Engineer: The target is a DUF1893 domain-containing protein from Eubacteriales.

Target sequence: MINDLAKAKNILNSGNYTCVLSRHDSIYTSAERSVKPLVVWLECEENFKDFCAADKVVGKATAFLYVLLGVKSVYAHVISKSAMQVLIENHIATEYGELVENIINRQGDGICPFEAAVLDVTEPVTAYKTIRRKMSEM

Starting minibinder sequence: NEEEELKKKIEEAKEKIKKEYEKLKKKAGSPKEKKKLKKIAKLKDHILNNIENGLFEPKNAIEFFESILASQ

A model of the two together, with the target as the first chain:
Amino acid sequence: MINDLAKAKNILNSGNYTCVLSRHDSIYTSAERSVKPLVVWLECEENFKDFCAADKVVGKATAFLYVLLGVKSVYAHVISKSAMQVLIENHIATEYGELVENIINRQGDGICPFEAAVLDVTEPVTAYKTIRRKMSEM
Amino acid sequence: NEEEELKKKIEEAKEKIKKEYEKLKKKAGSPKEKKKLKKIAKLKDHILNNIENGLFEPKNAIEFFESILASQ
Repeated sequence: MINDLAKAKNILNSGNYTCVLSRHDSIYTSAERSVKPLVVWLECEENFKDFCAADKVVGKATAFLYVLLGVKSVYAHVISKSAMQVLIENHIATEYGELVENIINRQGDGICPFEAAVLDVTEPVTAYKTIRRKMSEM
Repeated sequence: NEEEELKKKIEEAKEKIKKEYEKLKKKAGSPKEKKKLKKIAKLKDHILNNIENGLFEPKNAIEFFESILASQ
């Protein structure tokens, strides 16, 4: 029996994807960066119950979105401490390659804007609303 | 036998995490430190539960908890 998490990780590593979600024969992929693919999937009313996710970079914002999508497990090549806490508190099975303090923006001069926006947020729905507000400002 | 090895690693990780928490608890004197300790205790309980239920690999759980302690 093929492990869905292992399948998602293999697909992630085989191309230029940023995230891969897999459950049996159902596979979703994206090469879009940051929160965009997850927000799109959430707003299309997709239910990812029992899916395994493999993602290159998981910060707190992305972790909250995986909670709302309903995935059962996440592999993150890189994950922040705050993202780990979100996943653990929501009982999502978690593997990672590297644990980091913060997800740094593209310029390398500070934390990611979405990470800053959800810094003090504790609830997934609140995080989603905050992320959407931040996306409309950019 | 592999199942027994995993169960052993889980128990060793739980014991290590509990001991590290107890060391922090003994050092916490101020009201601010005790408030942080309460938050760490809740996270510790989540970590222990996740390792027990196979949701978090014991080696990574130790690494994560120790990284939280180092931030204090």

Analyst: Nothing here is measured; all structures and effects on binding are a model's predictions.

Engineer: Binder Asn49, in helix 2, only grazes target His91. How is the Asn49→Leu variant predicted to fare against the starting design?

Analyst: About equally, so the starting design stays. Leu49 also just grazes His91, probably too lightly for a hydrophobic side chain to pay off. Elsewhere, binder Asn50 gains a hydrogen bond to target His91, and binder Phe56 loses contact with target Tyr96.

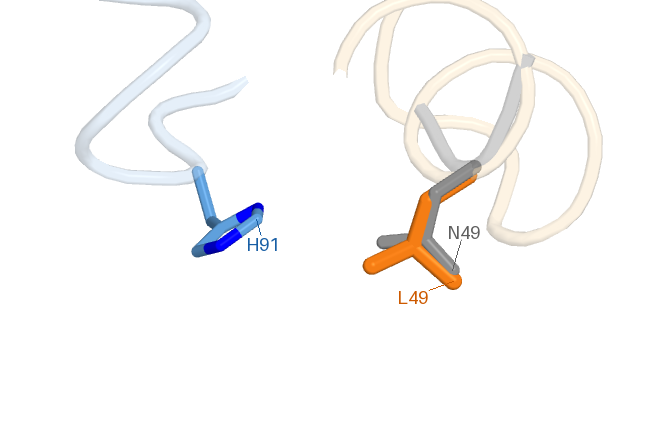
Binder Asn49→Leu, with the old side chain in gray, the new one in orange and target His91 in blue. Dashes in these pictures mark polar contacts in a single prediction; some don't hold up in repeat predictions, and the text doesn't count them.

Engineer: Binder Lys39, also in helix 2, has no lasting contact with the target. How does Lys39→Met compare with the starting design in predicted affinity?

Analyst: It falls far short and is dropped. Met39 makes no lasting contact either. Binder Phe56 loses target Tyr96, but that also happens harmlessly in the previous variant, so the contacts don't explain the drop.

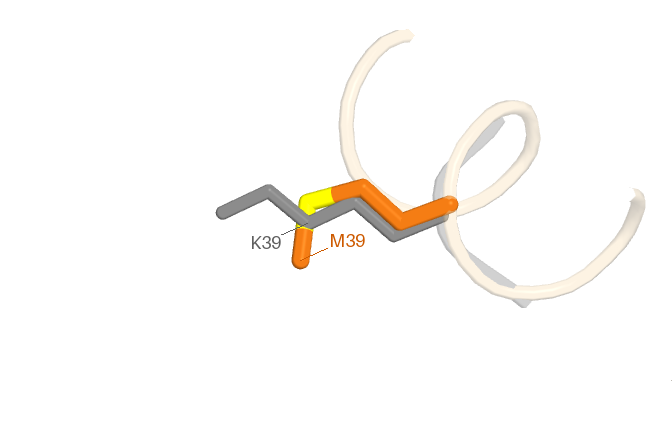
Binder Lys39→Met, with no target residue near enough to draw.

Engineer: In helix 3, binder Asn60 rests against target Tyr96 and hydrogen-bonds to it through the binder backbone. What is the expected affinity change for Asn60→Gln?

Analyst: An increase, making this the best design so far. Gln60 keeps those contacts and adds a hydrogen bond from its side chain to the Tyr96 backbone. Glutamine is one methylene longer, which probably lets the same amide group reach that backbone. Binder Ile68 also gains contact with target Lys81, while binder Phe56 loses Tyr96.

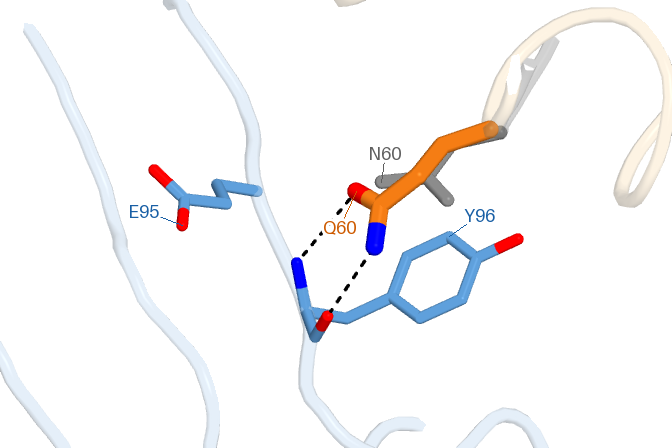
Binder Asn60→Gln with target Glu95 and Tyr96.

Engineer: So Gln60 carries forward. Binder Leu55, in the loop, lies against target His91 and Ala93 and makes a backbone-to-backbone hydrogen bond with target Thr94. True or false: Leu55→Ile is predicted to bind less tightly than the best design so far.

Analyst: True, far less tightly, and the model finds no reliable placement for it. Isoleucine is similarly hydrophobic but branches next to the backbone, which may spoil the loop's close fit against the target strand.

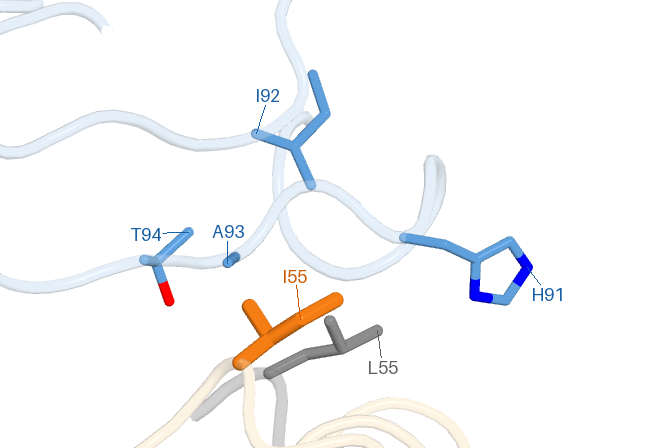
Binder Leu55→Ile, laid onto the earlier design's pose, with target His91, Ile92, Ala93 and Thr94.

Engineer: Binder Gln60 holds target Tyr96 through packing and hydrogen bonds. Is it true that Gln60→Trp would leave predicted binding unaffected?

Analyst: No, it would drop sharply, so Gln60 stays. The variant has no dependable bound arrangement. Tryptophan lacks the amide that reaches the target backbone, and its large ring may not fit here.

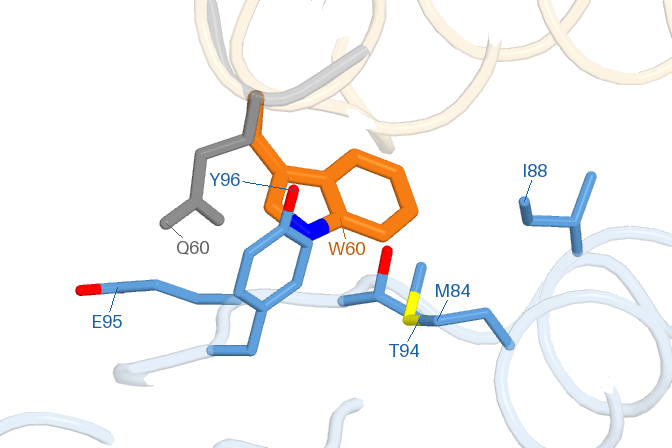
Binder Gln60→Trp, overlaid on the earlier design's pose, with target Met84, Ile88, Thr94, Glu95 and Tyr96.

Engineer: Binder Ser67, in helix 3, hydrogen-bonds through its backbone to target Lys81. How does Ser67→Tyr fare in the predictions against the best design so far?

Analyst: Much worse, and how it would dock is uncertain. A backbone bond doesn't itself require serine, so the likelier problem is a bulky ring where the helix comes close to the target.

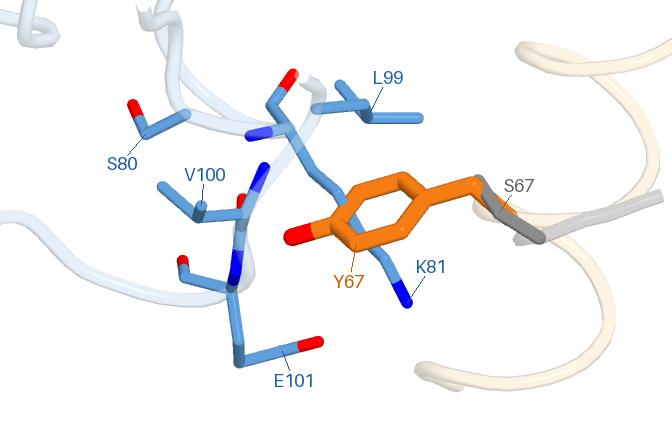
Binder Ser67→Tyr, laid onto the earlier design's pose, with target Ser80, Lys81, Leu99, Val100 and Glu101.

Engineer: Binder Leu43, in helix 2, leans on target Gln85. How does Leu43→Gln compare with the best design so far in modelled affinity?

Analyst: It falls far short, with no convincing placement on the target. Although Gln85 has a polar tip, its methylene groups offer a surface for leucine. A polar replacement may weaken that packing or unsettle the binder's own helices.

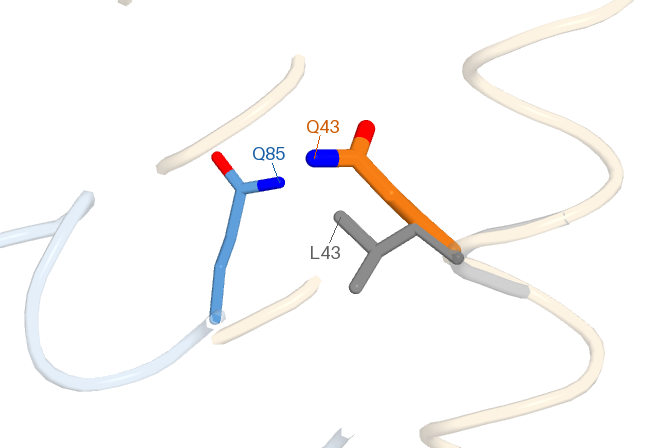
Binder Leu43→Gln, overlaid on the earlier design's pose, with target Gln85.

Engineer: Back at binder Ser67, whose backbone bonds to target Lys81, what is the expected affinity change for Ser67→Glu?

Analyst: A large decrease. Glutamate could in principle pair with the lysine, but no trustworthy complex emerges. Since tyrosine and glutamate both do badly despite their different chemistry, this position probably needs a small side chain.

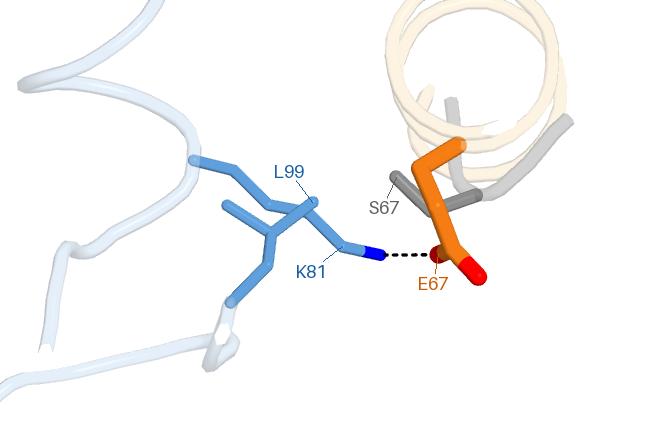
Binder Ser67→Glu with target Lys81 and Leu99.

Engineer: Binder Glu57, in the loop, just brushes target Thr94. True or false: Glu57→Thr is expected to bind less tightly than the best design so far.

Analyst: True, by a wide margin, and the model cannot settle on a bound position. So faint a contact doesn't explain that. Threonine, like isoleucine, branches beside the backbone and might distort the loop.

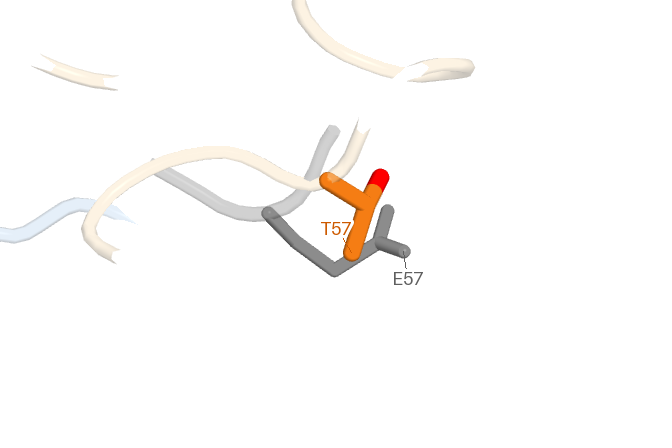
Binder Glu57→Thr, with no target residue close enough to show.

Engineer: Binder His46, in helix 2, sits against target Glu89. Is it true that His46→Arg would leave computed binding unaffected?

Analyst: No, it would drop, so His46 stays. Arg46 keeps the packing and even forms a salt bridge with Glu89. Such a bridge may not repay the cost of shedding water and pinning down a long side chain, and the compact histidine ring may fit better.

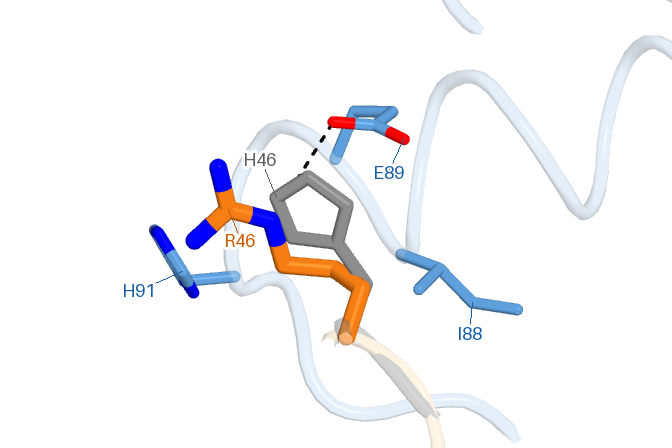
Binder His46→Arg with target Ile88, Glu89 and His91.

Engineer: Binder Glu63, in helix 3, touches target Tyr96 and hydrogen-bonds to it. How is Glu63→Pro predicted to fare against the best design so far?

Analyst: About equally, and it isn't adopted. Pro63 has no persistent target contact, and binder Phe64 loses touch with target Lys81. Proline also tends to disrupt helices, so the tolerance is surprising. Perhaps Glu63 adds little while binder Gln60 holds Tyr96.

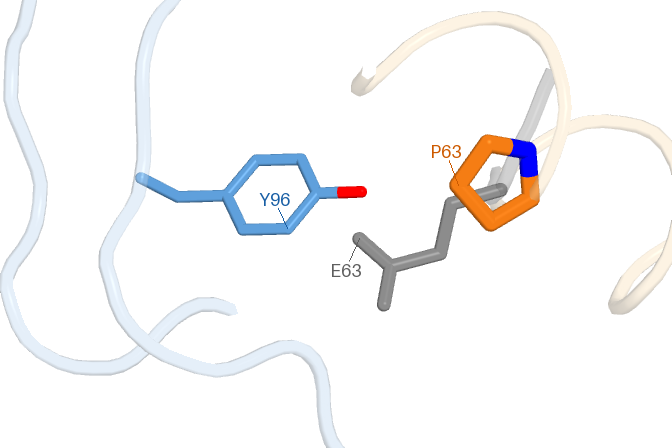
Binder Glu63→Pro with target Tyr96.

Engineer: Binder Phe56, in the loop, nestles against target Met84 and Ile88. How does Phe56→Gly compare with the best design so far in predicted affinity?

Analyst: It outperforms that design and replaces it. Gly56 only skims target Ala93 and Thr94. Binder Leu55 loses its backbone bond to Thr94, and binder Ile68 loses contact with target Lys81. These losses don't explain a gain. Possibly glycine, with its wider range of backbone angles, relieves strain in the loop, or removing the ring lets the binder seat better.

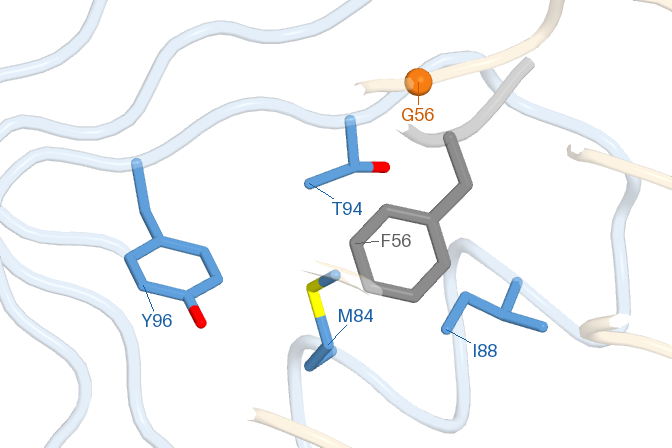
Binder Phe56→Gly with target Met84, Ile88, Thr94 and Tyr96.

Engineer: The binder now carries Gly56 and Gln60, and its Asn49 still grazes target His91. What is the expected affinity change for Asn49→Leu on this background?

Analyst: None to speak of, so Asn49 stays. Leu49 again makes only glancing contact with His91, which suggests a tolerant position at the rim of the interface.

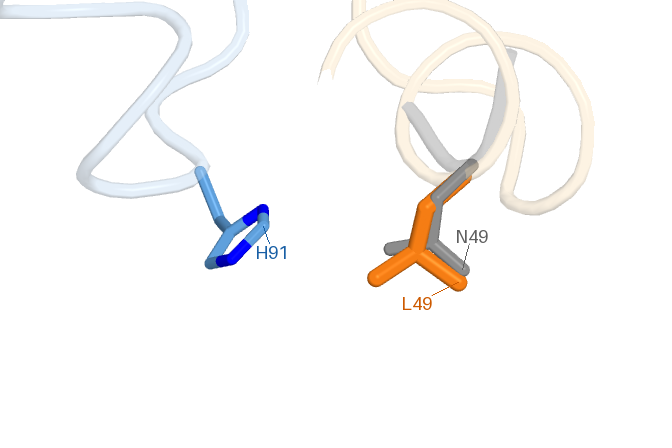
Binder Asn49→Leu with target His91.

Engineer: Binder Lys42, in helix 2, makes no sustained target contact. True or false: Lys42→Leu is predicted to bind less tightly than the best design so far.

Analyst: True, much less tightly, and its position on the target is unresolved. No direct contact accounts for this. The lysine might support the binder's fold or provide useful charge at a distance.

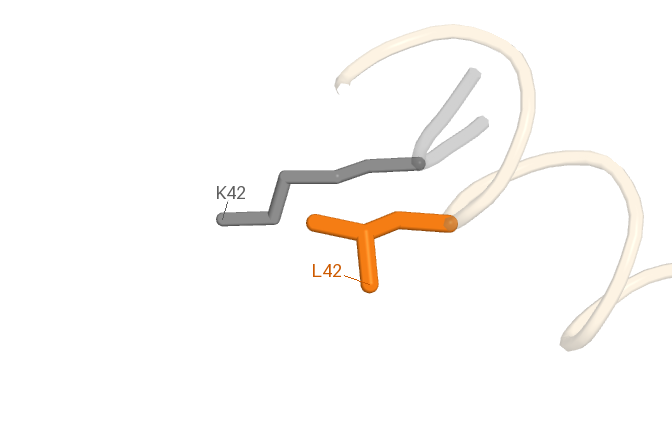
Binder Lys42→Leu, with no target residue near enough to draw.

Engineer: Binder Lys39 still has no stable partner on the target. Is it true that Lys39→Met would leave modelled binding unaffected in the present design?

Analyst: No, it would drop steeply again, this time without a credible docked arrangement. The contacts offer no explanation. As at binder position 42, a hydrophobic residue replaces a positive charge, so a lost long-range attraction to acidic residues such as target Glu89 is one possibility.

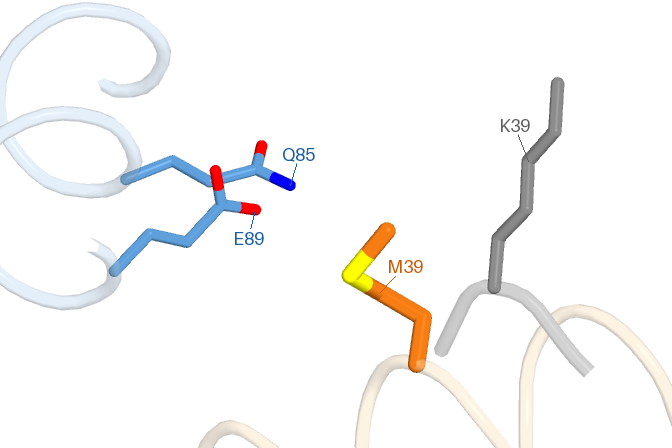
Binder Lys39→Met with target Gln85 and Glu89.

Engineer: Binder Lys32, earlier in helix 2, also has no lasting target contact. How is Lys32→Leu expected to fare against the best design so far?

Analyst: About equally, and it isn't kept. Leu32 doesn't engage the target either. Not every lysine on this helix is sensitive, then, and this one may be too far from the interface to matter.

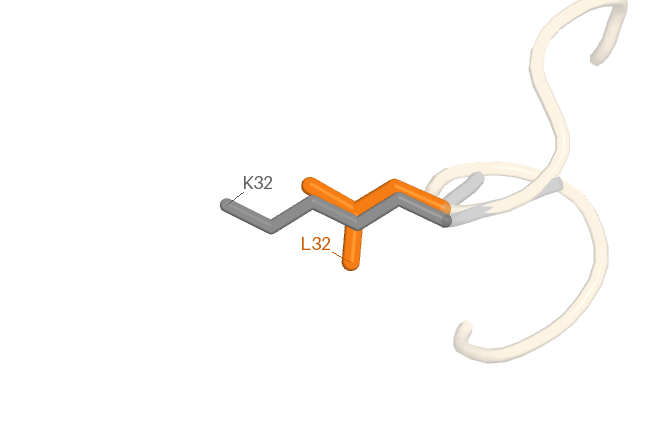
Binder Lys32→Leu, with no target residue close enough to show.

Engineer: Binder Glu57 now lies against target Glu95, putting like charges close together. How does Glu57→Ala compare with the best design so far in computed affinity?

Analyst: It matches it closely, so Glu57 stays. Ala57 lightly brushes target Thr94 and Glu95. Relief from repulsion may offset the lost packing. Glutamate itself seems dispensable, which fits a shape problem with threonine, although that variant still has binder Phe56 beside it.

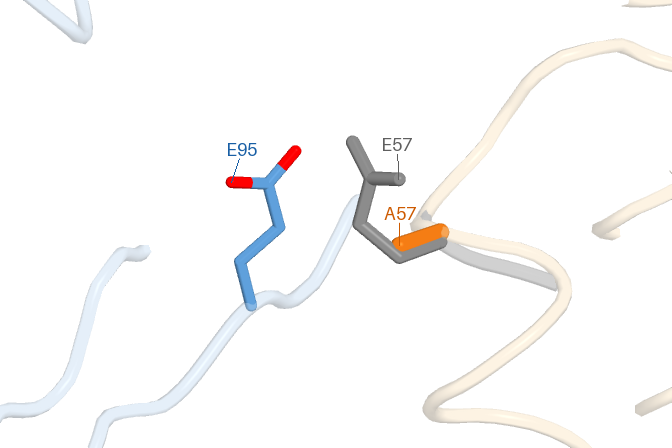
Binder Glu57→Ala with target Glu95.

Engineer: Binder Leu55 still rests on target His91 and Ala93, now without its backbone bond to Thr94. What is the expected affinity change for Leu55→Ile here?

Analyst: A decrease, so Leu55 stays. Ile55 touches the same target residues, which suggests that the quality of the fit matters. The penalty is milder than before, perhaps because neighbouring Gly56 gives the loop more freedom.

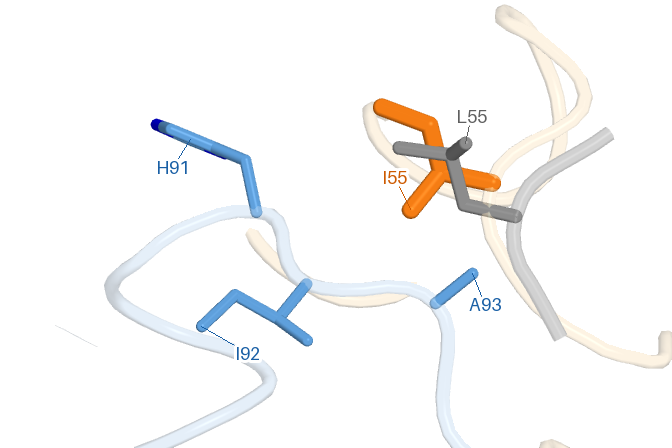
Binder Leu55→Ile with target His91, Ile92 and Ala93.

Engineer: Which design comes out best overall?

Analyst: The one carrying Asn60→Gln and Phe56→Gly. It is predicted to bind far better than the starting design, and its interface is modelled with confidence.

Final sequence: NEEEELKKKIEEAKEKIKKEYEKLKKKAGSPKEKKKLKKIAKLKDHILNNIENGLGEPKQAIEFFESILASQ

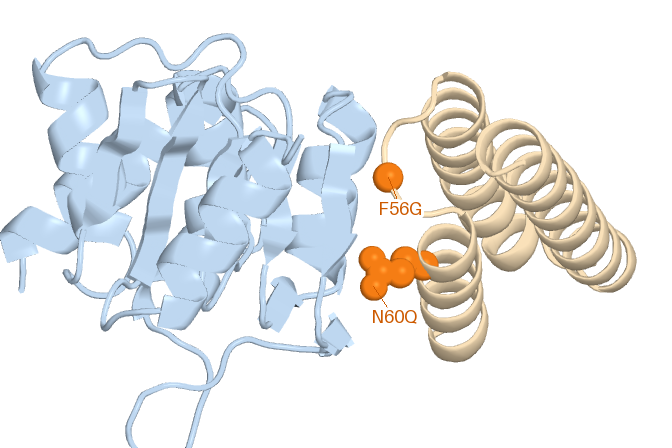
The whole final complex, with the target in pale blue, the binder in pale orange and the side chains that differ from the start as orange spheres.

Engineer: What does this target want from a binder?

Analyst: The predictions favor hydrophobic packing along the target helix, with binder Leu43 on Gln85, Ile47 on Ile88, and Phe64 across Lys81, Met84, Gln85, Ile88 and nearby Leu99. Binder His46 rests on target Glu89, while binder Asn50 hydrogen-bonds to target His91 and the Ile88 backbone. No variant changes Ile47, Asn50 or Phe64, so their importance is inferred from contacts alone.

Along the target strand, they favor glutamine at binder position 60, long enough to reach the Tyr96 backbone, and a loop with leucine at 55 and glycine rather than phenylalanine at 56. Binder position 67, beside target Lys81, does best with its small serine. Binder positions 32, 49 and 63 tolerate the substitutions tried, and 57 accepts alanine.

On the binder, the predictions argue against branching beside the backbone at 55 or 57, tryptophan at 60, larger residues at 67, a polar glutamine at 43, and arginine at 46 despite its salt bridge. They also disfavor hydrophobic replacements for Lys39 and Lys42, even though neither stays in contact with the target.